The problem this site posed was one of mixed chemistry on a helical surface. The target, a DUF1492 domain-containing protein from Eubacteriales, presented a tyrosine, Y110, among the basic residues R107, R113 and K114. Next to them lay a greasier stretch containing L117 and L121, while E9 and E106 added negative charge. A binder had to answer the positive charges and also cover nonpolar surface.

The binder was a nanobody, which meets its target through three loops, CDR1 to CDR3. Residues in both proteins are numbered sequentially along the chains shown. Structures and outcomes alike were computed, not measured: each verdict on binding reflects how favorably a structure prediction model judged the interface. Each design was compared with the parent sequence, meaning the best one so far.

Target sequence: MSDVIGTLERARTMELEISTQVEHIERLHRIANRAQNSSAYAQEVVNKLARLERQLNDDIDRMCDAKADALRYISYLSGEERSVIEGYYILAKSWQQLSYDLYMSERRVYMLRKSGLNKLLERFGGDFPGYGGISAAAR

Starting binder sequence: QVQLVESGGGLVQSGDSLRLSCTASGRTSNIDLMGWYRQAPGKRRELVADILGSGDTNYADSVKGRFTISRDNTKDTVYLQMNSLKPEDTAVYYCNAEDSVTFEEYWGKGTQVTVSS

Modelled complex:
């Protein structure tokens, strides 16, 4: 998998995982708020919440970095290509939801994702700028 | 990797019908666009029809109304129903599939369709 595709996928994957973790933490907060003076169980829930919240903050920081990395690539695109690629990878929408939200046929969404990703792969996926334009394959 | 196996080609007469099928195997989870191309001797390979996993179809003008592409996503199989065949439809028909993430293309070996007058 090229570095470009991996960077885009990492941003999407982290967004989806963090959404799940936020839901889990919210459930535990409801459990903790209902706890009475049951000190052993209440303390265990509080300790688990503290660990999960620290992990969530770290994950959010990493997600912001992953989204920033992905947006640097995506900024090469504009117009409808950018809307489709950003909606999928940054906003974590499905391709079907993008078709609905952007008022596009699924075929047009497919063609725009293909055109956009091919542009990114051509610009960044194989030949990084280097001295003299010499590729690694020429060694 | 993805392998494509076509079947259903043959020799038929003008006006006849023929049904091609193509089954994808291997790492098919990212395969979305599948379709059929054809190449007659001395001519460029041309799109005949393609279909997305969603069912969205596209046809070359020369086959609209006569050919129907369809797909069974549970079997990773695409079909081309070819009705009202003409001698000009004579060609090798190739199955094509495209990875929706890398856009790597996969091609079958092709199946000959020959339409005699």
């Amino acid at each position: 998998m090229s570095d470009v595709i991996g960077t885009l996928e990492r941003a999407r994957t982290m967004e989806l995982e963090i959404s799940t973790q936020v839901e889990h933490i919210e459930r535990l907060h409801r459990i903790a708020n209902r706890a009475q003076n049951s000190s052993a169980y209440a303390q265990e829930v509080v300790n688990k919440l503290a660990r999960l919240e620290r992990q969530l903050n770290d994950d959010i920081d990493r997600m912001c970095d992953a989204k920033a990395d992905a947006l640097r690539y995506i900024s090469y695109l504009s117009g409808e290509e950018r809307s489709v690629i950003e909606g999928y990878y940054i906003l974590a929408k499905s391709w079907q939801q993008l078709s609905y939200d952007l008022y596009m046929s699924e075929r047009r969404v497919y063609m725009l994702r293909k055109s956009g990703l091919n542009k990114l792969l051509e610009r960044f996926g194989g030949d990084f700028p280097g001295y003299g334009g010499i590729s690694a394959a020429a060694r | 990797q993805v392998q494509l196996v076509e079947s259903g080609g043959g020799l038929v007469q003008s006006g006849d019908s023929l049904r091609l099928s193509c089954t994808a195997s291997g790492r098919t989870s990212n395969i979305d666009l599948m379709g059929w191309y054809r190449q007659a001797p001395g001519k460029r390979r041309e799109l005949v029809a393609d279909i997305l996993g969603s069912g969205d179809t596209n046809y070359a003008d020369s086959v609209k109304g006569r050919f129907t592409i369809s797909r069974d996503n549970t079997k990773d199989t695409v079909y081309l129903q070819m009705n009202s065949l003409k001698p000009e439809d004579t060609a090798v028909y190739y199955c094509n599939a495209e990875d929706s993430v890398t856009f790597e293309e996969y091609w079958g070996k092709g199946t000959q369709v020959t339409v005699s007058s």

### Design 1: E98D

E98, in CDR3, hydrogen-bonded to target Y110, lay against K114 and formed a salt bridge with it. The substitution kept the negative charge on a shorter side chain. With E98D on the binder, predicted binding was about flat against the parent sequence, which was retained. D98 kept only the salt bridge to K114, while binder E105 gained one to the same lysine. That second charge pairing may have offset the lost contacts.

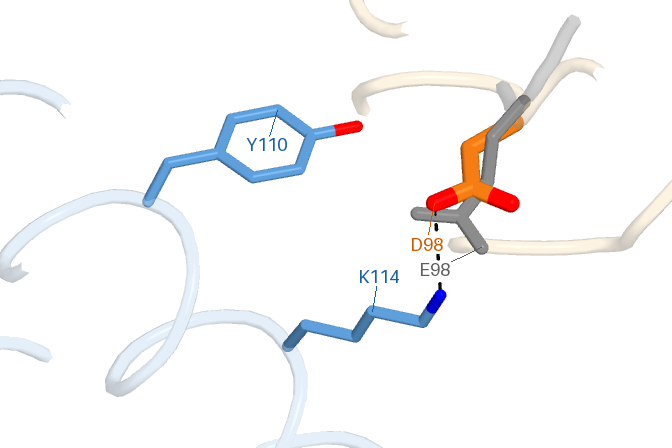
Close-up of E98D near target residues Y110 and K114, with the old side chain gray, the new one orange and the target's residues blue. Dashes in these pictures mark polar contacts in a single prediction; some don't hold up in repeat predictions, and the text doesn't count them.

### Design 2: S100L and F103Y

Two CDR3 residues changed together. S100 hydrogen-bonded to target R113 through both its backbone and its side chain; F103 covered Y110, R113, K114 and L117. When introduced into this binder, the pair had almost no predicted effect on binding, and the parent sequence stood. L100 kept the backbone hydrogen bond and touched W95 and R113. Y103 reached I5, K114, L117, N118 and L121, with hydrogen bonds to N118 and the backbone of K114, but E98 no longer lay against K114. Gains and losses probably balanced, though the two substitutions cannot be separated.

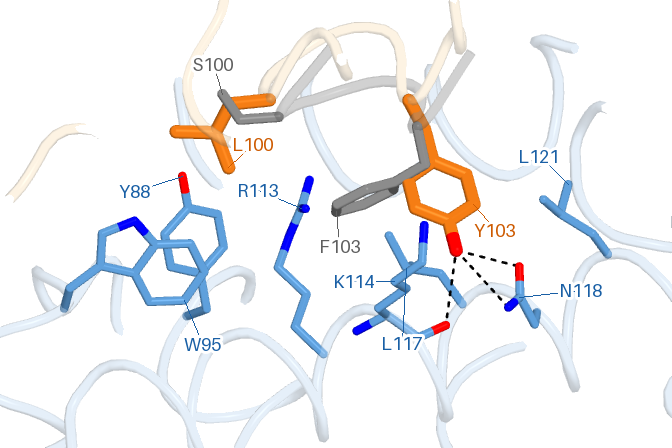
Close-up of S100L and F103Y, the old binder laid onto the new pose, with target residues including W95, R113, L117 and N118.

### Design 3: L52Y

L52, in CDR2, rested against target R107 and Y110. The substitution exchanged a compact aliphatic side chain for a larger aromatic one with a hydroxyl group. According to the prediction, L52Y appeared to compromise binding severely, and the parent sequence was kept. The model did not settle on a reliable placement for Y52, so no new contacts can be described. The likeliest reason is size: the space that held leucine may not have admitted the bulkier ring.

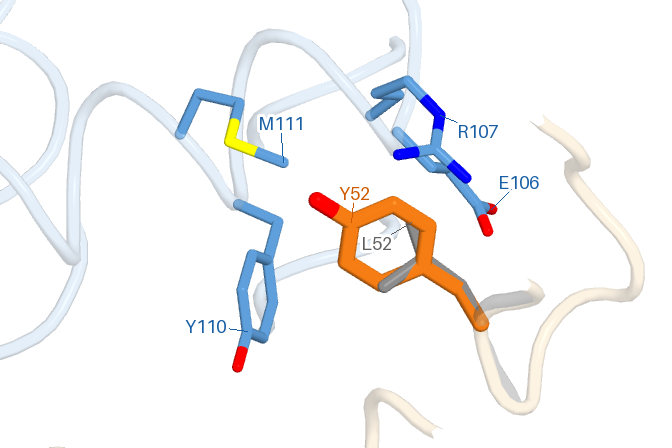
Close-up of L52Y, the variant laid onto the earlier design's pose, near target residues E106, R107, Y110 and M111.

### Design 4: N58Y

N58, in CDR2, only grazed target R107. Tyrosine offered a large aromatic surface in its place. The N58Y change seemed to do next to nothing for predicted binding, and the parent sequence was unchanged. Y58 did lie against R107, but the whole pose shifted. Binder D56 lost its salt bridge and backbone hydrogen bond to R107, and its side chain instead hydrogen-bonded to that arginine's backbone. The new aromatic contact may simply have paid for the lost charge pairing.

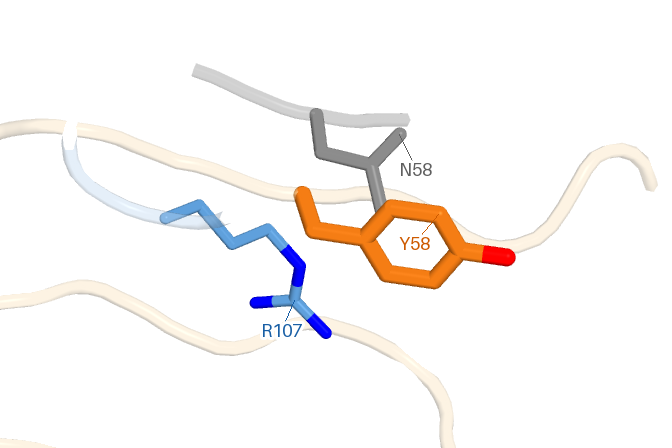
Close-up of N58Y near target residue R107.

### Design 5: V101I and F103I

Both substitutions fell in CDR3. V101 made only marginal contact with target I5, E9 and L117, while F103 covered Y110, R113, K114 and L117. The consequence of the pair for complex formation with the target was a predicted gain, and both were carried into the new parent sequence. I101 lay against E9, and its backbone hydrogen-bonded to R113. I103 sat against L117, N118 and L121, and E98 now also touched Y110. Branched aliphatic side chains plausibly suited this partly nonpolar surface, but the gain cannot be assigned to either one.

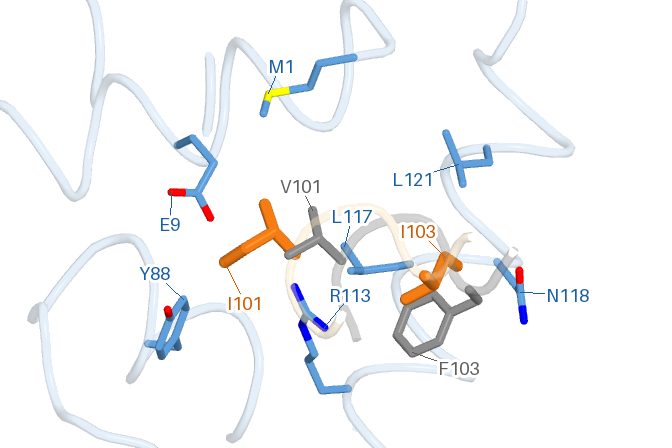
Close-up of V101I and F103I, with target residues including E9, R113, L117, N118 and L121.

### Design 6: L52Q and S100E

L52 still rested against target R107 and Y110, and S100 held a backbone hydrogen bond to R113. One substitution put a polar amide in CDR2; the other put a negative charge in CDR3. With both on the binder, predicted binding fell far below the parent sequence, which was retained. Neither new residue was placed reliably. Replacing nonpolar L52 with a polar group probably contributed, but this design alone cannot divide the blame.

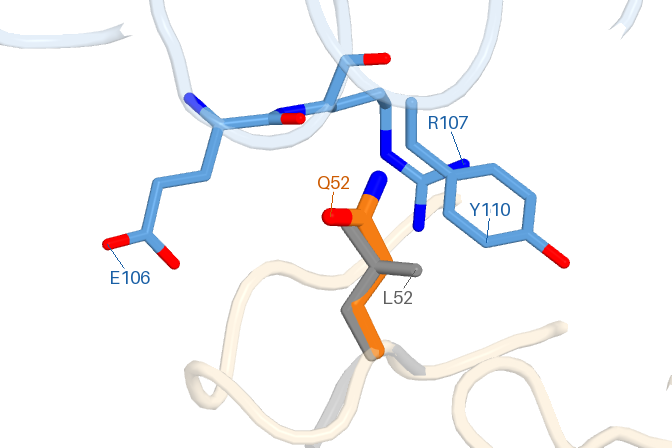
Close-up of L52Q, the variant laid onto the earlier design's pose, near target residues E106, R107 and Y110.

### Design 7: I103H

I103 lay against target L117, N118 and L121. Histidine replaced its purely hydrocarbon side chain with a polar ring. When introduced into this binder, I103H was predicted to impair binding to the target badly, and the parent sequence stood. H103 had no dependable position, so its contacts are unknown. A probable reason is polarity, since the imidazole ring is a poor substitute for a greasy side chain beside two leucines.

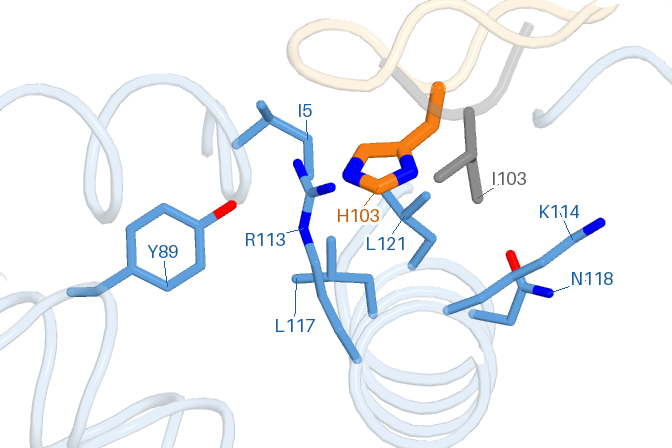
Close-up of I103H, with target residues including K114, L117, N118 and L121.

### Design 8: D50E

D50, in CDR2, formed a salt bridge with target R107. Glutamate preserved the charge and added length. D50E appeared, by prediction, to compromise binding heavily, and the parent sequence was kept. E50 retained the salt bridge and also lay against R107. Nearby, D56 lost its salt bridge, packing and backbone hydrogen bond to R107, gaining only a side-chain hydrogen bond to that arginine's backbone. The longer acid may have disturbed how the two binder residues shared one arginine.

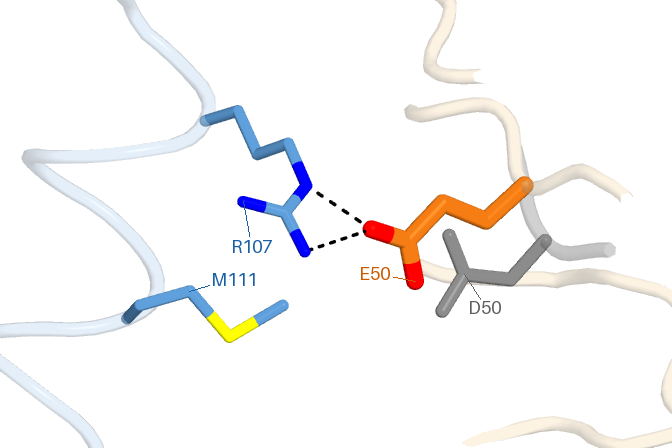
Close-up of D50E near target residues R107 and M111.

### Design 9: E98D

The substitution of Design 1 was repeated in the new parent sequence. Here E98 hydrogen-bonded to target Y110, touched both Y110 and K114, and formed a salt bridge with K114. This time the E98D change seemed to hurt predicted binding, and glutamate stayed. D98 kept the hydrogen bond and the salt bridge but lost its packing against both residues. The shorter side chain probably covered less surface, with no new contact elsewhere to compensate.

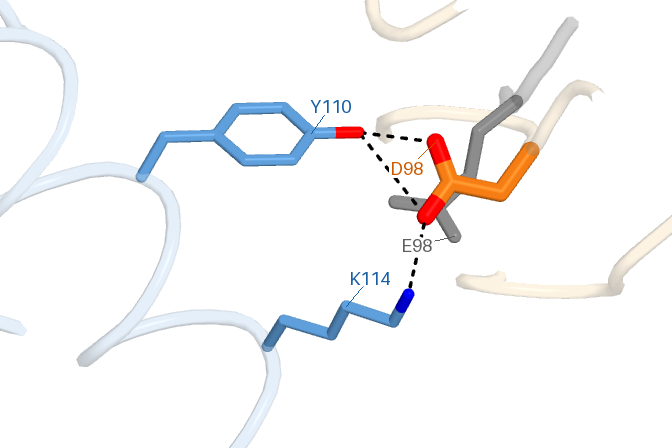
Close-up of E98D in the later parent sequence, near target residues Y110 and K114.

### Design 10: E98F

The same glutamate, with the same contacts to target Y110 and K114, was replaced by a neutral aromatic residue. The consequence of E98F for complex formation with the target was a large predicted loss, and the parent sequence was retained. F98 could not be placed with confidence. Phenylalanine cannot form a salt bridge with K114, and the missing negative charge is the simplest explanation.

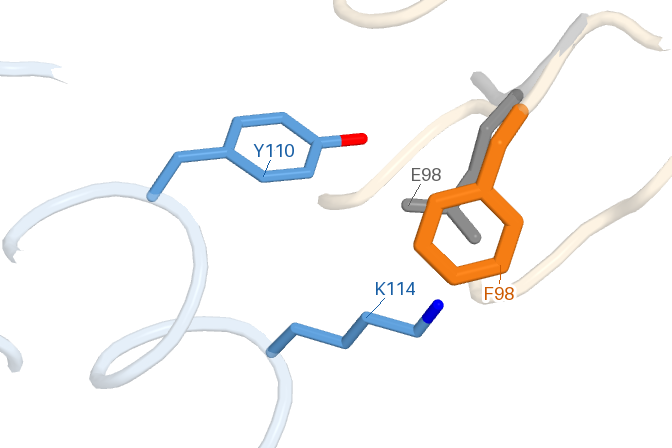
Close-up of E98F, the variant laid onto the earlier design's pose, near target residues Y110 and K114.

### Design 11: S100T

S100 held its backbone hydrogen bond to target R113. Threonine kept the hydroxyl group and added a methyl. With S100T on the binder, predicted binding went down against the parent sequence, which did not change. T100 preserved the backbone hydrogen bond and even gained contact with W95. The contacts therefore do not explain the loss.

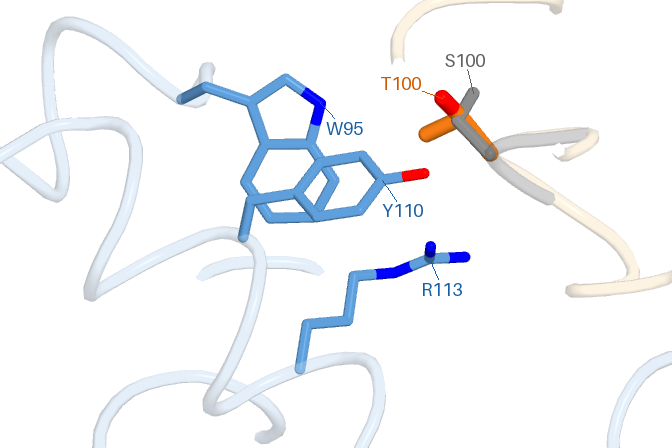
Close-up of S100T near target residues W95, Y110 and R113.

### Design 12: D32K

D32, in CDR1, lay against target Y110. The substitution reversed its charge and lengthened the side chain. When introduced into this binder, D32K was predicted to improve binding to the target, and it joined the parent sequence. K32 touched W95 as well as Y110. The longer side chain may have helped by covering more aromatic surface.

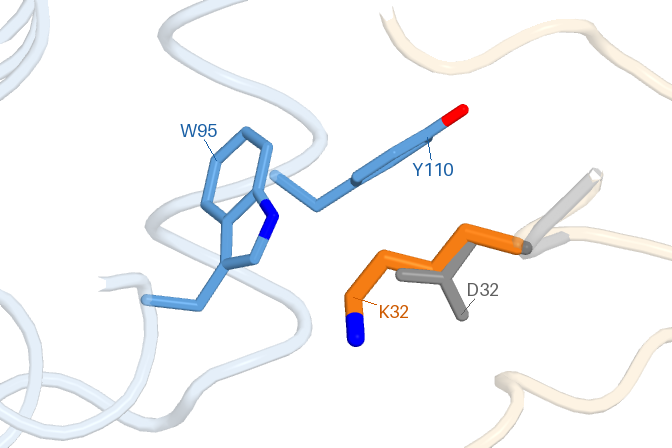
Close-up of D32K, the old binder laid onto the new pose, near target residues W95 and Y110.

### Design 13: K32Q and I103F

K32 touched target W95 and Y110; I103 lay against L117, N118 and L121. Glutamine removed the positive charge in CDR1, while phenylalanine restored the starting residue in CDR3. Together, the two substitutions appeared to compromise predicted binding, and neither was kept. Q32 made the same contacts as K32. F103 moved to Y110, R113, K114 and L117, E98 lost its contact with Y110, and E105 lost a salt bridge to K114. The lost contacts fit the decline, but the two changes remain entangled.

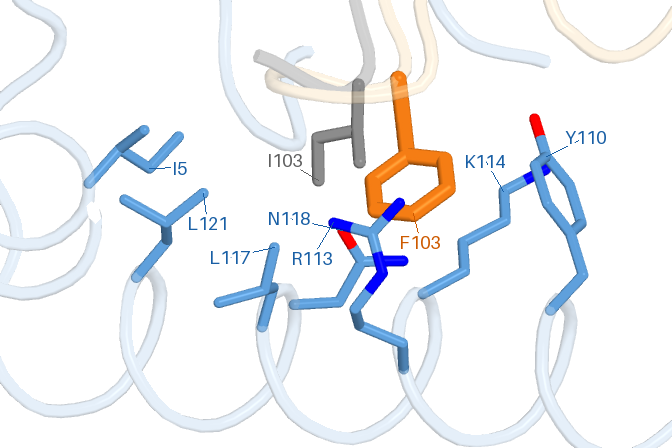
Close-up of I103F, with target residues including Y110, R113, K114, L117 and L121.

### Design 14: E98R and D99S

E98 kept its contacts with target Y110 and its salt bridge to K114, while neighboring D99 only skimmed Y110. The substitutions reversed one charge and removed the other. This double change seemed to hurt predicted binding greatly, and the parent sequence stood. Neither new residue had a trustworthy position. Arginine at 98 would be expected to repel K114, though D99S may have contributed too.

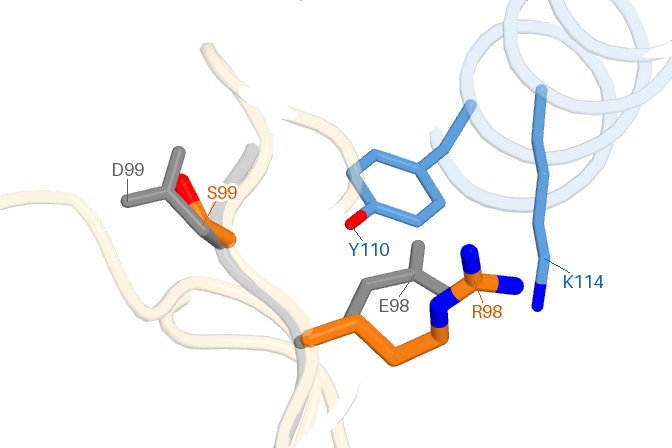
Close-up of E98R and D99S, the variant laid onto the earlier design's pose, near target residues Y110 and K114.

### Design 15: G55R

G55, in CDR2, had no lasting contact with the target. Arginine introduced a long, positively charged side chain. The consequence of G55R for complex formation with the target was a predicted gain, and it entered the parent sequence. R55 made no lasting contact either. S100 gained packing against Y110 while E98 lost its own, an exchange that does not clearly explain the improvement.

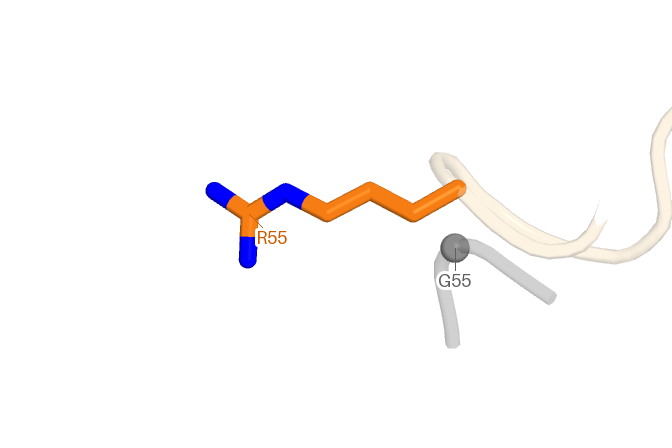
Close-up of G55R, where no target residue is close enough to be drawn.

### Design 16: D99T

D99 still made only slight contact with target Y110. Threonine removed its charge. With D99T on the binder, predicted binding dropped far below the parent sequence, which was retained. T99 touched Y110 just as lightly, but S100 lost its packing against Y110, and I103 lost N118 and L121. Position 99 may therefore matter indirectly, through its influence on neighboring CDR3 residues.

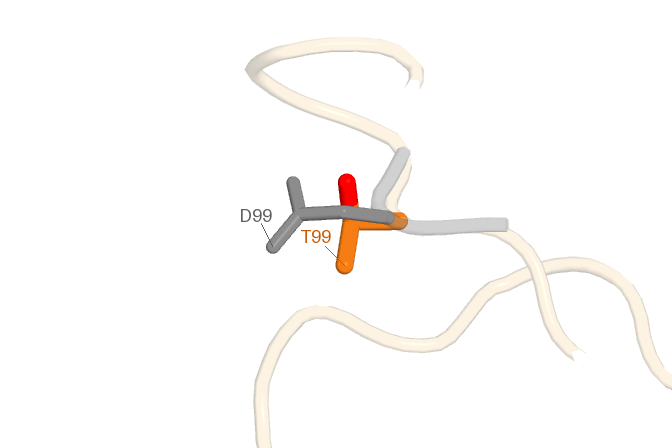
Close-up of D99T, where no target residue is close enough to be drawn.

### The final design and what the site wants

The overall best was the product of Design 15, carrying D32K, G55R, V101I and F103I. Its predicted binding was far better than the starting binder's, with moderate confidence in the modelled interface.

Final binder sequence: QVQLVESGGGLVQSGDSLRLSCTASGRTSNIKLMGWYRQAPGKRRELVADILGSRDTNYADSVKGRFTISRDNTKDTVYLQMNSLKPEDTAVYYCNAEDSITIEEYWGKGTQVTVSS

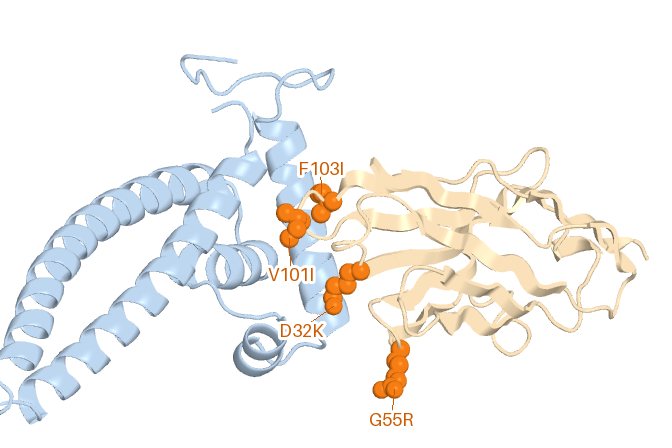
The whole final complex, with the target pale blue, the binder pale orange and the side chains that differ from the start shown as orange spheres.

For this target, the predictions favor acids placed precisely against the basic residues. Binder D50 and D56 paired with R107, and lengthening D50 was costly. At 98, glutamate served best opposite K114 and Y110: aspartate was neutral at first but worse later, and phenylalanine was much worse. Arginine also failed there, though alongside D99S.

Position 52 favored leucine against R107 and Y110; tyrosine failed alone, and glutamine failed in a pair. Position 103 favored a sizeable, largely nonpolar side chain near L117 and L121. Histidine did badly, while isoleucine's advantage over phenylalanine was never isolated. Nor was the value of isoleucine at 101.

Serine at 100 was preferred to threonine, and D99 was worth keeping despite its slight contact. Lysine at 32 and arginine at 55 were favored, the latter without a contact to explain it. What to avoid, on these predictions, is losing or reversing the charge at 98, lengthening the acid at 50, or placing histidine at 103.